A tryptophan on a short helix stands out in this site on the PepSY domain-containing protein from Sphingomonas. Hydrophobic and basic residues surround it, and beside them lie strands rich in aspartate and glutamate.

Target sequence: MACALLIPAAAHAADRLVGLTAAIITAERQMAGRAIDGELETRSGKLVYEIELVRTDTLHQILIDARTGQIIAVSRPRLLGIYRRWLDGGRMKQAARVRPLGPMLQQVERQPGRVVHDATLKVDDGRPIYEVEVETPTGVVEVTFDALTGQRLTVALDDDDD

The starting design is a helical minibinder of 85 residues: MSAEELVDEALRHLKRELRRGDLDVDYYKEELLKALGDSEEIKEIFERLKGKLAGLDIDSRRGRKEMYEIAKEAFEEIKEVVRRR

Predicted starting complex, target first:
Amino acid sequence: MACALLIPAAAHAADRLVGLTAAIITAERQMAGRAIDGELETRSGKLVYEIELVRTDTLHQILIDARTGQIIAVSRPRLLGIYRRWLDGGRMKQAARVRPLGPMLQQVERQPGRVVHDATLKVDDGRPIYEVEVETPTGVVEVTFDALTGQRLTVALDDDDD
Amino acid sequence: MSAEELVDEALRHLKRELRRGDLDVDYYKEELLKALGDSEEIKEIFERLKGKLAGLDIDSRRGRKEMYEIAKEAFEEIKEVVRRR
Repeated sequence: MACALLIPAAAHAADRLVGLTAAIITAERQMAGRAIDGELETRSGKLVYEIELVRTDTLHQILIDARTGQIIAVSRPRLLGIYRRWLDGGRMKQAARVRPLGPMLQQVERQPGRVVHDATLKVDDGRPIYEVEVETPTGVVEVTFDALTGQRLTVALDDDDD
Repeated sequence: MSAEELVDEALRHLKRELRRGDLDVDYYKEELLKALGDSEEIKEIFERLKGKLAGLDIDSRRGRKEMYEIAKEAFEEIKEVVRRR
């Protein structure tokens, strides 16, 4: 659905889109935190990377201009009640223990033709897992990684999940 | 922050929870009614949303994509309600 690959990030980031991986690395470095979600969005007619990031135990929402790679907004959720299950759940606590998402996505993209579309941190039966949507030369796949070790766990075609 | 912006924030949160395989429609109903004020029209929109989501497979990526599109349509209806105020 949200496959927003108008331009592969690895091919011409300076002329097109910088890529979700680059945006996540920028956000993690600038905030000194752990990204737990990232995807390309359209906000007010503009292509942005929207990133959820945890620093200590505080959730931040970061918007990055998809063409320039510059952070254009850093905010906290305004509808705080709707985020209470995140704050009470294990995802916030796991964010301090997991490997940084950005470098892991760089590893995913080392093979030519691989482009990360979105990424999220899940807790599955107590286990922190990164779930990553990757465009490959043969199709779009969902790849999961153990977020503590970086070990790849599963690879599945997105259209085959039904 | 406008009422429409609050509805948009709630939908973005819903999208992320749905990507993670979790959707509790009544949770969003309760939080939006607290933020926007009580509304029978909004309650009815949420009841229809629950009906439309019934039977969809939250455990598959295709199912979650379809659920999100349905929720997005419902949240556009909610925004129309708040515009009339």

Nothing here was measured: every structure and every effect on binding comes from a computer prediction.

At the start, the binder's first helix lies across the site. Its K15, R16, R19 and R20 form salt bridges with the acidic strands, while its H13 and E17 meet the target's tryptophan, W86. The second helix rests against target I82, and the fourth reaches target E133 and D158. Each mutant is made from, and compared with, the baseline, meaning the best design so far.

## Mutant 1

What happens with R12K+K15F+R16Q, all in the first helix?

The mutant is predicted to bind far more weakly, and the baseline stays. Binder R12 paired with target E50, K15 with target E39 and E41, and R16 with target D37, E50 and E52. No reliable placement emerges for the mutant. Removing positive charge opposite these acidic strands is a likely cause, though the mutations cannot be judged separately.

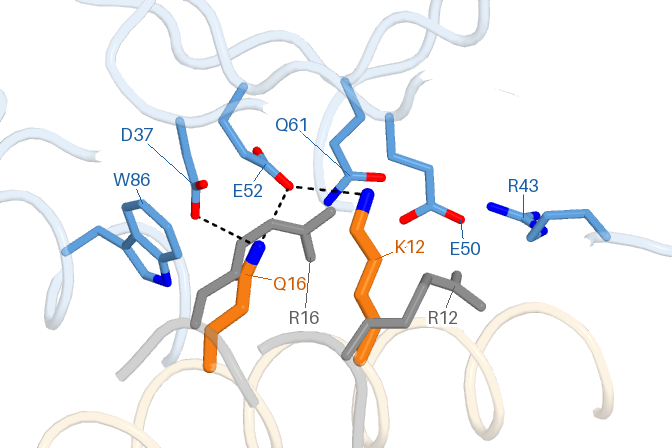
R16Q and R12K, with old side chains in gray, new ones in orange, and target residues including D37, E50 and E52 in blue. Each close-up shows one of several predicted models, with close polar atoms joined by dashes; some don't hold up in repeat predictions, and the text doesn't count them.

## Mutant 2

How does K15R+G21R fare, with arginines in the first helix and the following loop?

It is predicted to bind more tightly and becomes the baseline. Binder G21 had no lasting contact, whereas R21 forms a salt bridge with target E142. Binder R15 gives up lysine's salt bridges and only grazes target L40 and E41. The loop's new charge pair seems the likelier benefit, but it is not tested alone.

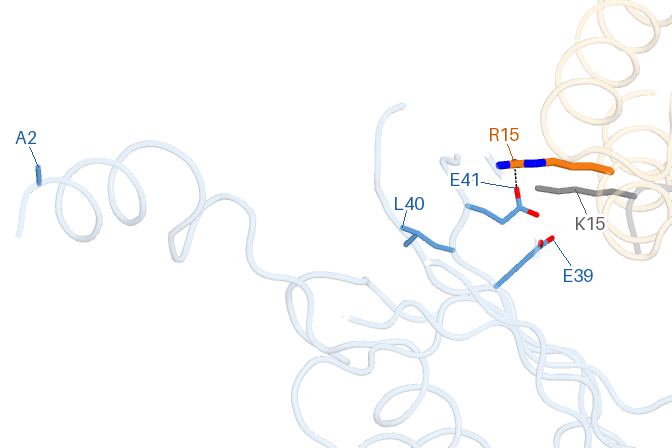
K15R beside target E39, L40 and E41.

## Mutant 3

What does H13D+E31D+R61K+R64F do across the first, second and fourth helices?

Much weaker binding is predicted, with no dependable pose, so the mutant is dropped. Binder H13 lay against target I82 and Y83, E31 paired with target R84, and R61 and R64 both paired with target D158. An aspartate beside hydrophobic side chains could be costly, as could losing the charge at binder position 64.

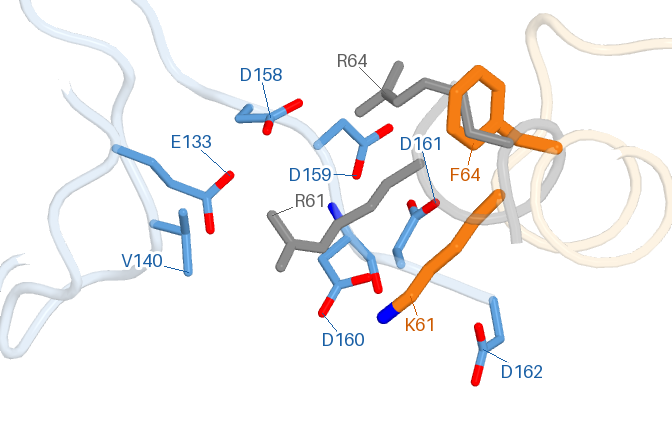
R61K and R64F, overlaid on the earlier pose, near target E133, D158 and D160.

## Mutant 4

What comes of L6I+H13A+Y27D+Y28I in the first two helices?

This mutant is predicted to bind more tightly, and all its mutations carry forward. The binder shifts position. Its D27 forms a salt bridge with target R84, replacing tyrosine's contacts with target G81, I82 and R85. Binder A13 loses histidine's hydrogen bond but still sits against target I82 and Y83. Binder I28 keeps the contact with target I82, while I6 only brushes target L79.

Smaller side chains may let the helices settle differently, and binder R15 and R19 do gain salt bridges with target E39 and D37, respectively.

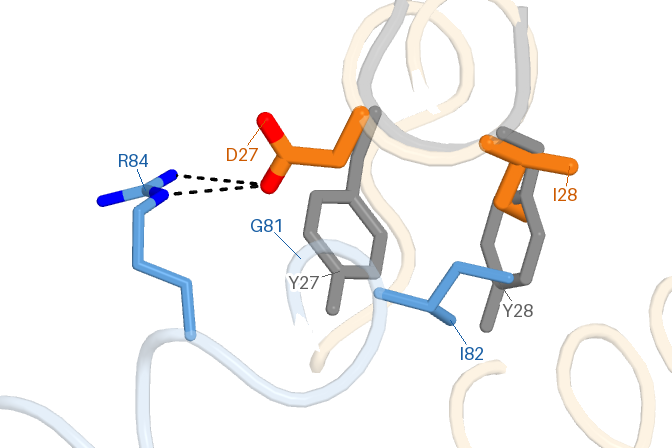
Y27D and Y28I near target G81, I82 and R84, with the old binder overlaid on the new pose.

## Mutant 5

How does the first helix respond to R15K+E17M?

The prediction is tighter binding, making this the new baseline. The restored binder K15 pairs with target E39 and E41, as R15 did in the previous baseline. Binder E17 hardly reached target Y83 and W86, but M17 nestles against both. A flexible, nonpolar methionine suits aromatic rings and plausibly explains the gain, although the two mutations come together.

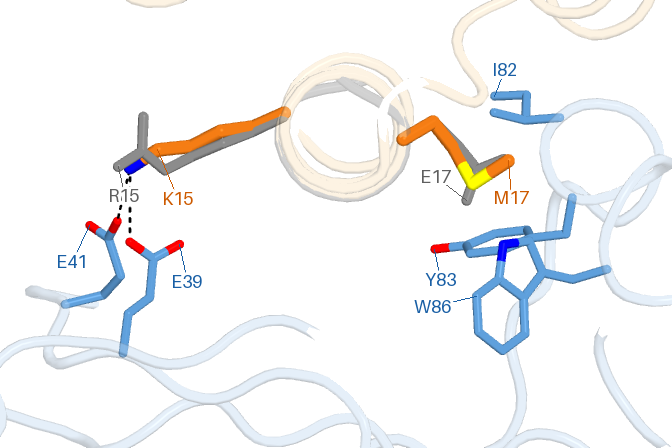
R15K and E17M with target E39, E41, Y83 and W86.

## Mutant 6

What follows from E9P+R16Y, also in the first helix?

The design is predicted to bind far more weakly and is set aside. Binder E9 hydrogen-bonded to the backbone of target R78, and R16 paired with target E50 and E52. In a shifted pose, P9 meets target Y83, and Y16 meets target L87 and R91. Proline may distort the helix, and tyrosine cannot replace arginine's charge.

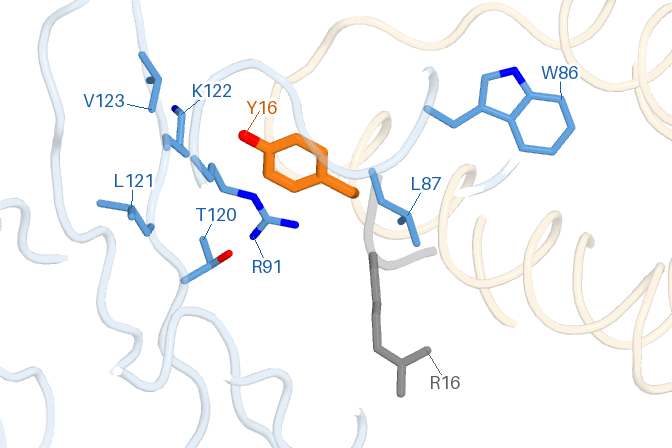
R16Y among target residues including W86, L87 and R91.

## Mutant 7

What is the effect of R21Y+D27S+R64K, beyond the first helix?

Binding is predicted to be much weaker, so the baseline holds. Binder Y21 stays against target K122 but trades arginine's salt bridge with target E131 for a hydrogen bond. Binder K64 scarcely reaches that same glutamate, formerly paired with R64, and S27 loses the salt bridge with target R84. Together, these outlying charge pairs appear to matter.

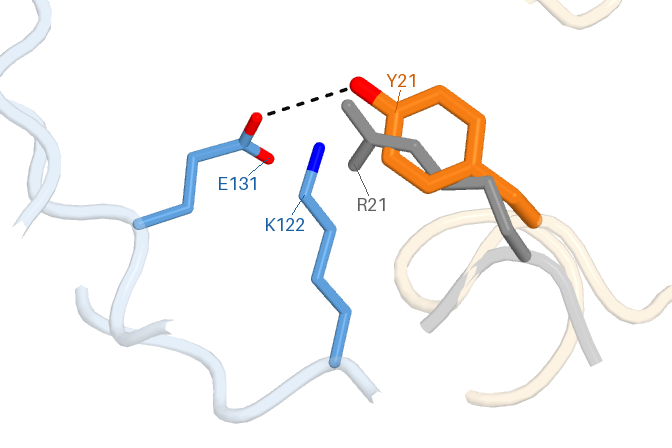
R21Y beside target K122 and E131.

## Mutant 8

Where does A13G+R19W in the first helix lead?

It leads to far weaker predicted binding and is not kept. Binder R19 paired with target D37, E39 and D118 and hydrogen-bonded to target A119 and T120. In the shifted pose, W19 finds no stable partner. Binder G13 retains little of alanine's hydrophobic contact. Losing the arginine's network probably hurts, and glycine may also loosen the helix.

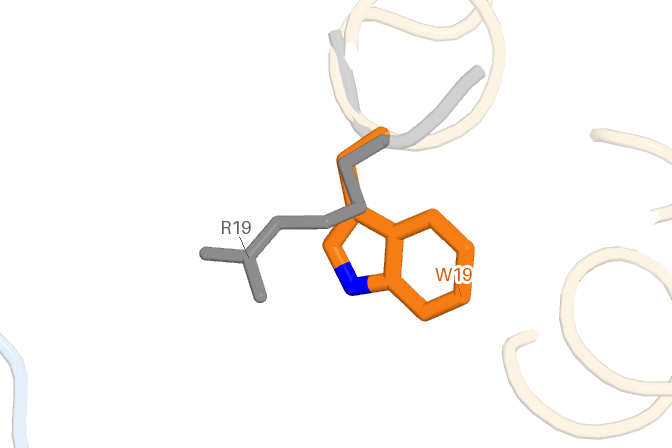
R19W, with the old binder overlaid on the new pose and no target residue near enough to draw.

## Mutant 9

What about E9D+R61Q, in the first and fourth helices?

This pair is predicted to bind much more weakly, leaving the baseline unchanged. Binder Q61 still touches target E133 and D158, but lacks arginine's salt bridges to them and to target D160. Binder D9 keeps the hydrogen bond to target R78's backbone and adds others, yet the pose moves and binder R16 loses target E50. Either the shorter reach or the lost charge could be responsible.

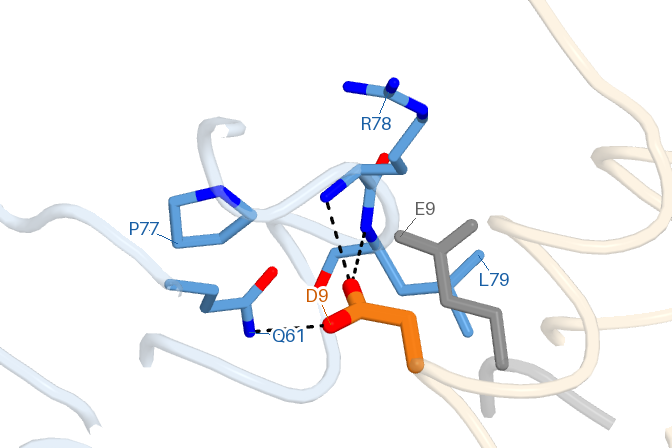
E9D with target Q61, P77, R78 and L79.

## Mutant 10

How does the first helix take E9D+K15G?

Far weaker binding is predicted, and neither mutation is retained. Binder G15 has no side chain to pair with target E39 and E41. Binder D9 hydrogen-bonds to the backbone of target R78 and L79, while the pose shifts and binder A13 and M17 leave target Y83. Both E9D mutants move the binder, hinting that length matters here, but both also remove a positive charge.

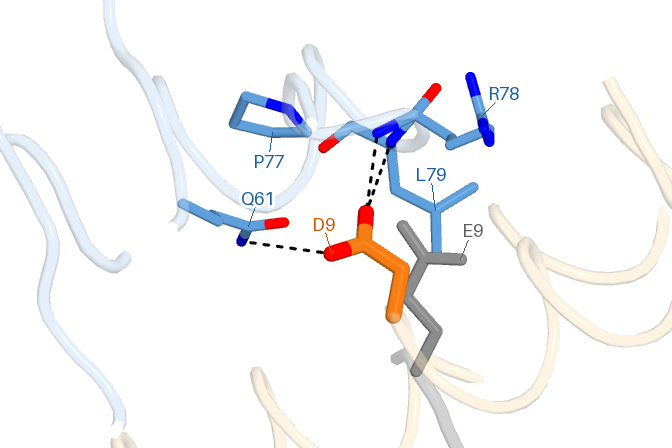
E9D in this mutant, near target Q61, P77, R78 and L79.

## Mutant 11

What results from M17V+R19L+D24Q, in the first helix and the next loop?

The mutant is predicted to bind much more weakly and is discarded. In an altered pose, binder V17 loses methionine's contacts with target Y83 and W86, and L19 merely skims target E39. Binder Q24 lacks aspartate's salt bridges with target R84 and R85. Hydrophobic contact and charge pairing disappear together, so each may contribute.

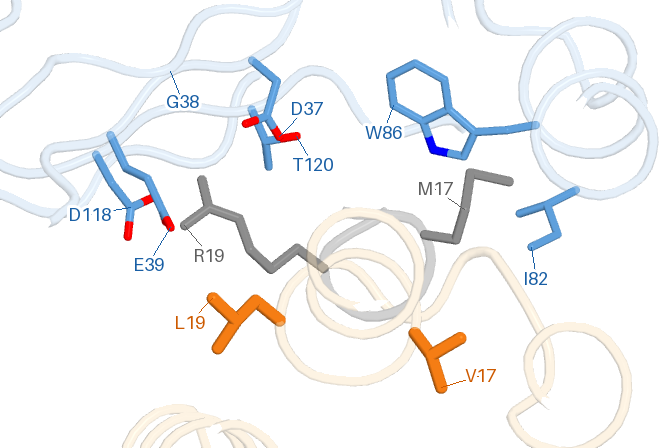
R19L and M17V with target residues including E39, W86 and D118.

## Mutant 12

What does S60D+R62K+F75M do, in and just before the fourth helix?

It is predicted to bind more tightly and takes over as the baseline. Binder R62 only brushed target D161, whereas K62 forms a salt bridge with target D159. That pairing with the acidic tail may help. Binder positions 60 and 75 make no persistent contact before or after, so contacts cannot explain any part they play.

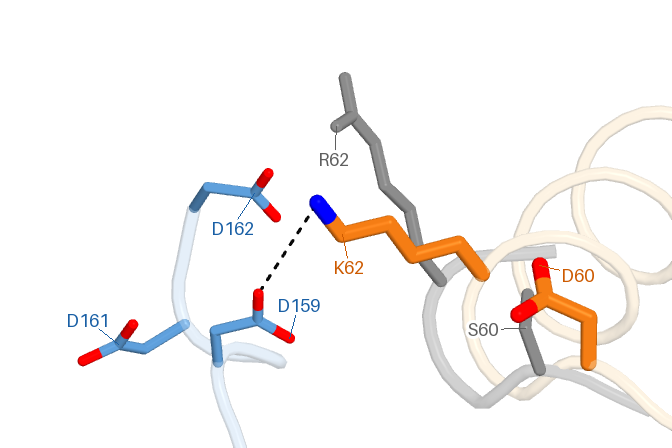
R62K and S60D near target D159, D161 and D162.

## Mutant 13

How does M17Y+I28P fare in the first two helices?

The prediction is far weaker binding, without a trustworthy pose, and the baseline stands. Binder M17 rested against target Y83 and W86, and I28 against target I82. A rigid tyrosine may fit poorly where methionine could bend, and proline may disrupt the second helix.

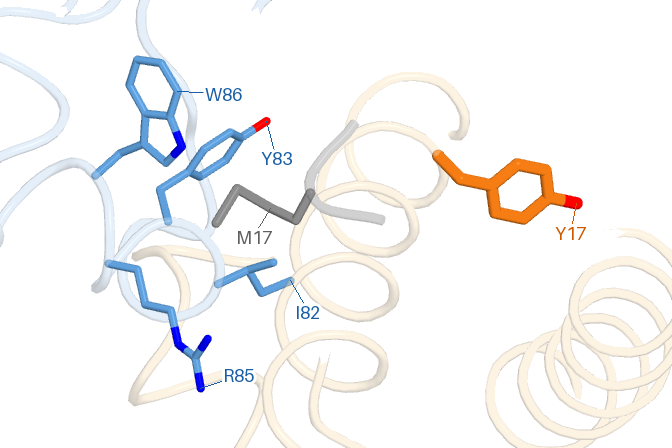
M17Y, overlaid on the earlier pose, with target I82, Y83, R85 and W86.

## Mutant 14

What happens when E9L+L14N+D27E+R64I alters three helices?

The mutant is predicted to bind much more weakly and is left behind. Binder E9 and D27 formed salt bridges with target R78 and R84, respectively, while binder L14 and R64 made only glancing contact. The mutant cannot be placed with confidence. Leucine removes the charge at position 9, and a polar asparagine at 14 might unsettle the binder's own fold.

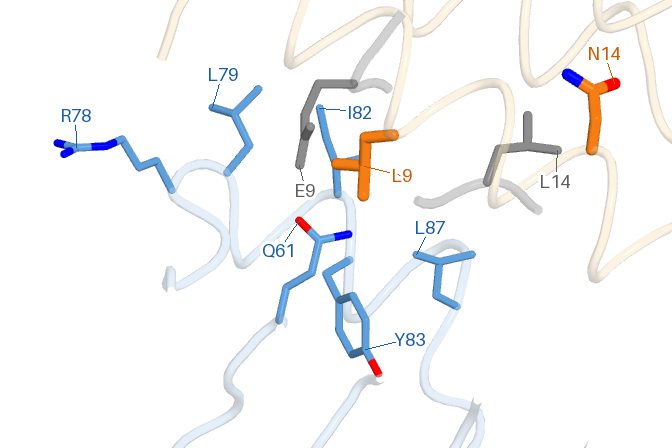
E9L and L14N with target residues including R78, L79 and I82.

## Mutant 15

What comes of A10P+R19E+R20I within the first helix?

Predicted binding is far weaker, so the baseline remains. The pose shifts, and binder E19 puts a negative charge near target D37, giving up arginine's salt bridges with target E39 and D118. Binder I20 still touches target W86 but cannot pair with target D37 and E52 as R20 did. Binder P10 leans on target L79, though it may strain the helix. Charge mismatch is a likely contributor.

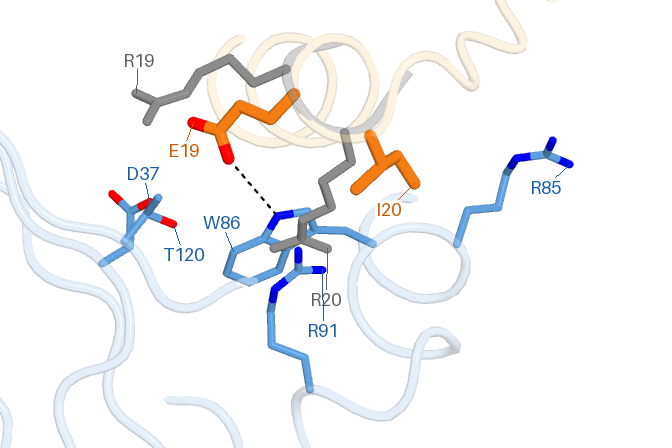
R20I and R19E near target D37, R85 and W86, with the old binder overlaid on the new pose.

## Mutant 16

What is the effect of K15V+R20H+E31H+K62A, spread over three helices?

This design is predicted to bind much more weakly and is not carried forward. No convincing pose is found. Binder K15, R20 and K62 all paired with target acids, while E31 lay against target L79 and I82. Valine, alanine and mostly neutral histidine probably cannot replace the lost attraction.

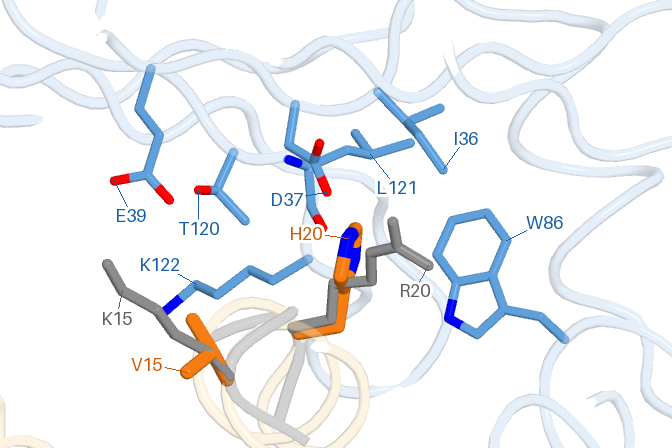
R20H and K15V, overlaid on the earlier pose, near target D37, E39 and W86.

## The resulting design

The best design overall is mutant 12, predicted to bind far more tightly than the start, with a confidently modelled interface. It carries L6I+H13A+E17M+G21R+Y27D+Y28I+S60D+R62K+F75M.

Final sequence: MSAEEIVDEALRALKRMLRRRDLDVDDIKEELLKALGDSEEIKEIFERLKGKLAGLDIDDRKGRKEMYEIAKEAMEEIKEVVRRR

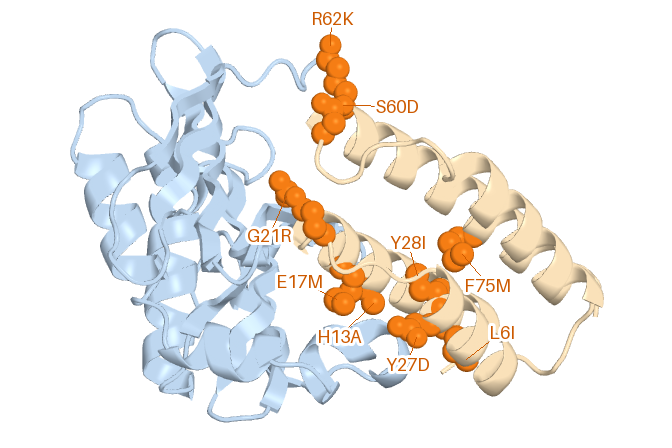
The final complex, with the target in pale blue, the binder in pale orange and side chains that differ from the start as orange spheres.

## What this target wants

Because every mutant combines mutations, preferences at single positions are inferences. Above all, the predictions favor long, positive side chains facing the target's acidic strands: binder K15, R16, R19 and R20 opposite target D37, E39, E41, E50, E52 and D118. Binder R21 extends this pairing to target E131, and binder R61, K62 and K65 engage the acidic tail.

Around the target's short helix, the predictions favor modest nonpolar side chains, with binder A13, M17 and I28 covering target I82, Y83 and W86. Acidic residues border that patch: binder E9 pairs with target R78, and binder D22, D24 and D27 with target R91, R85 and R84.

The predictions argue against neutralizing or reversing the binder's basic face, stripping those bordering acids, shortening E9, or putting proline or glycine into the contacting helices.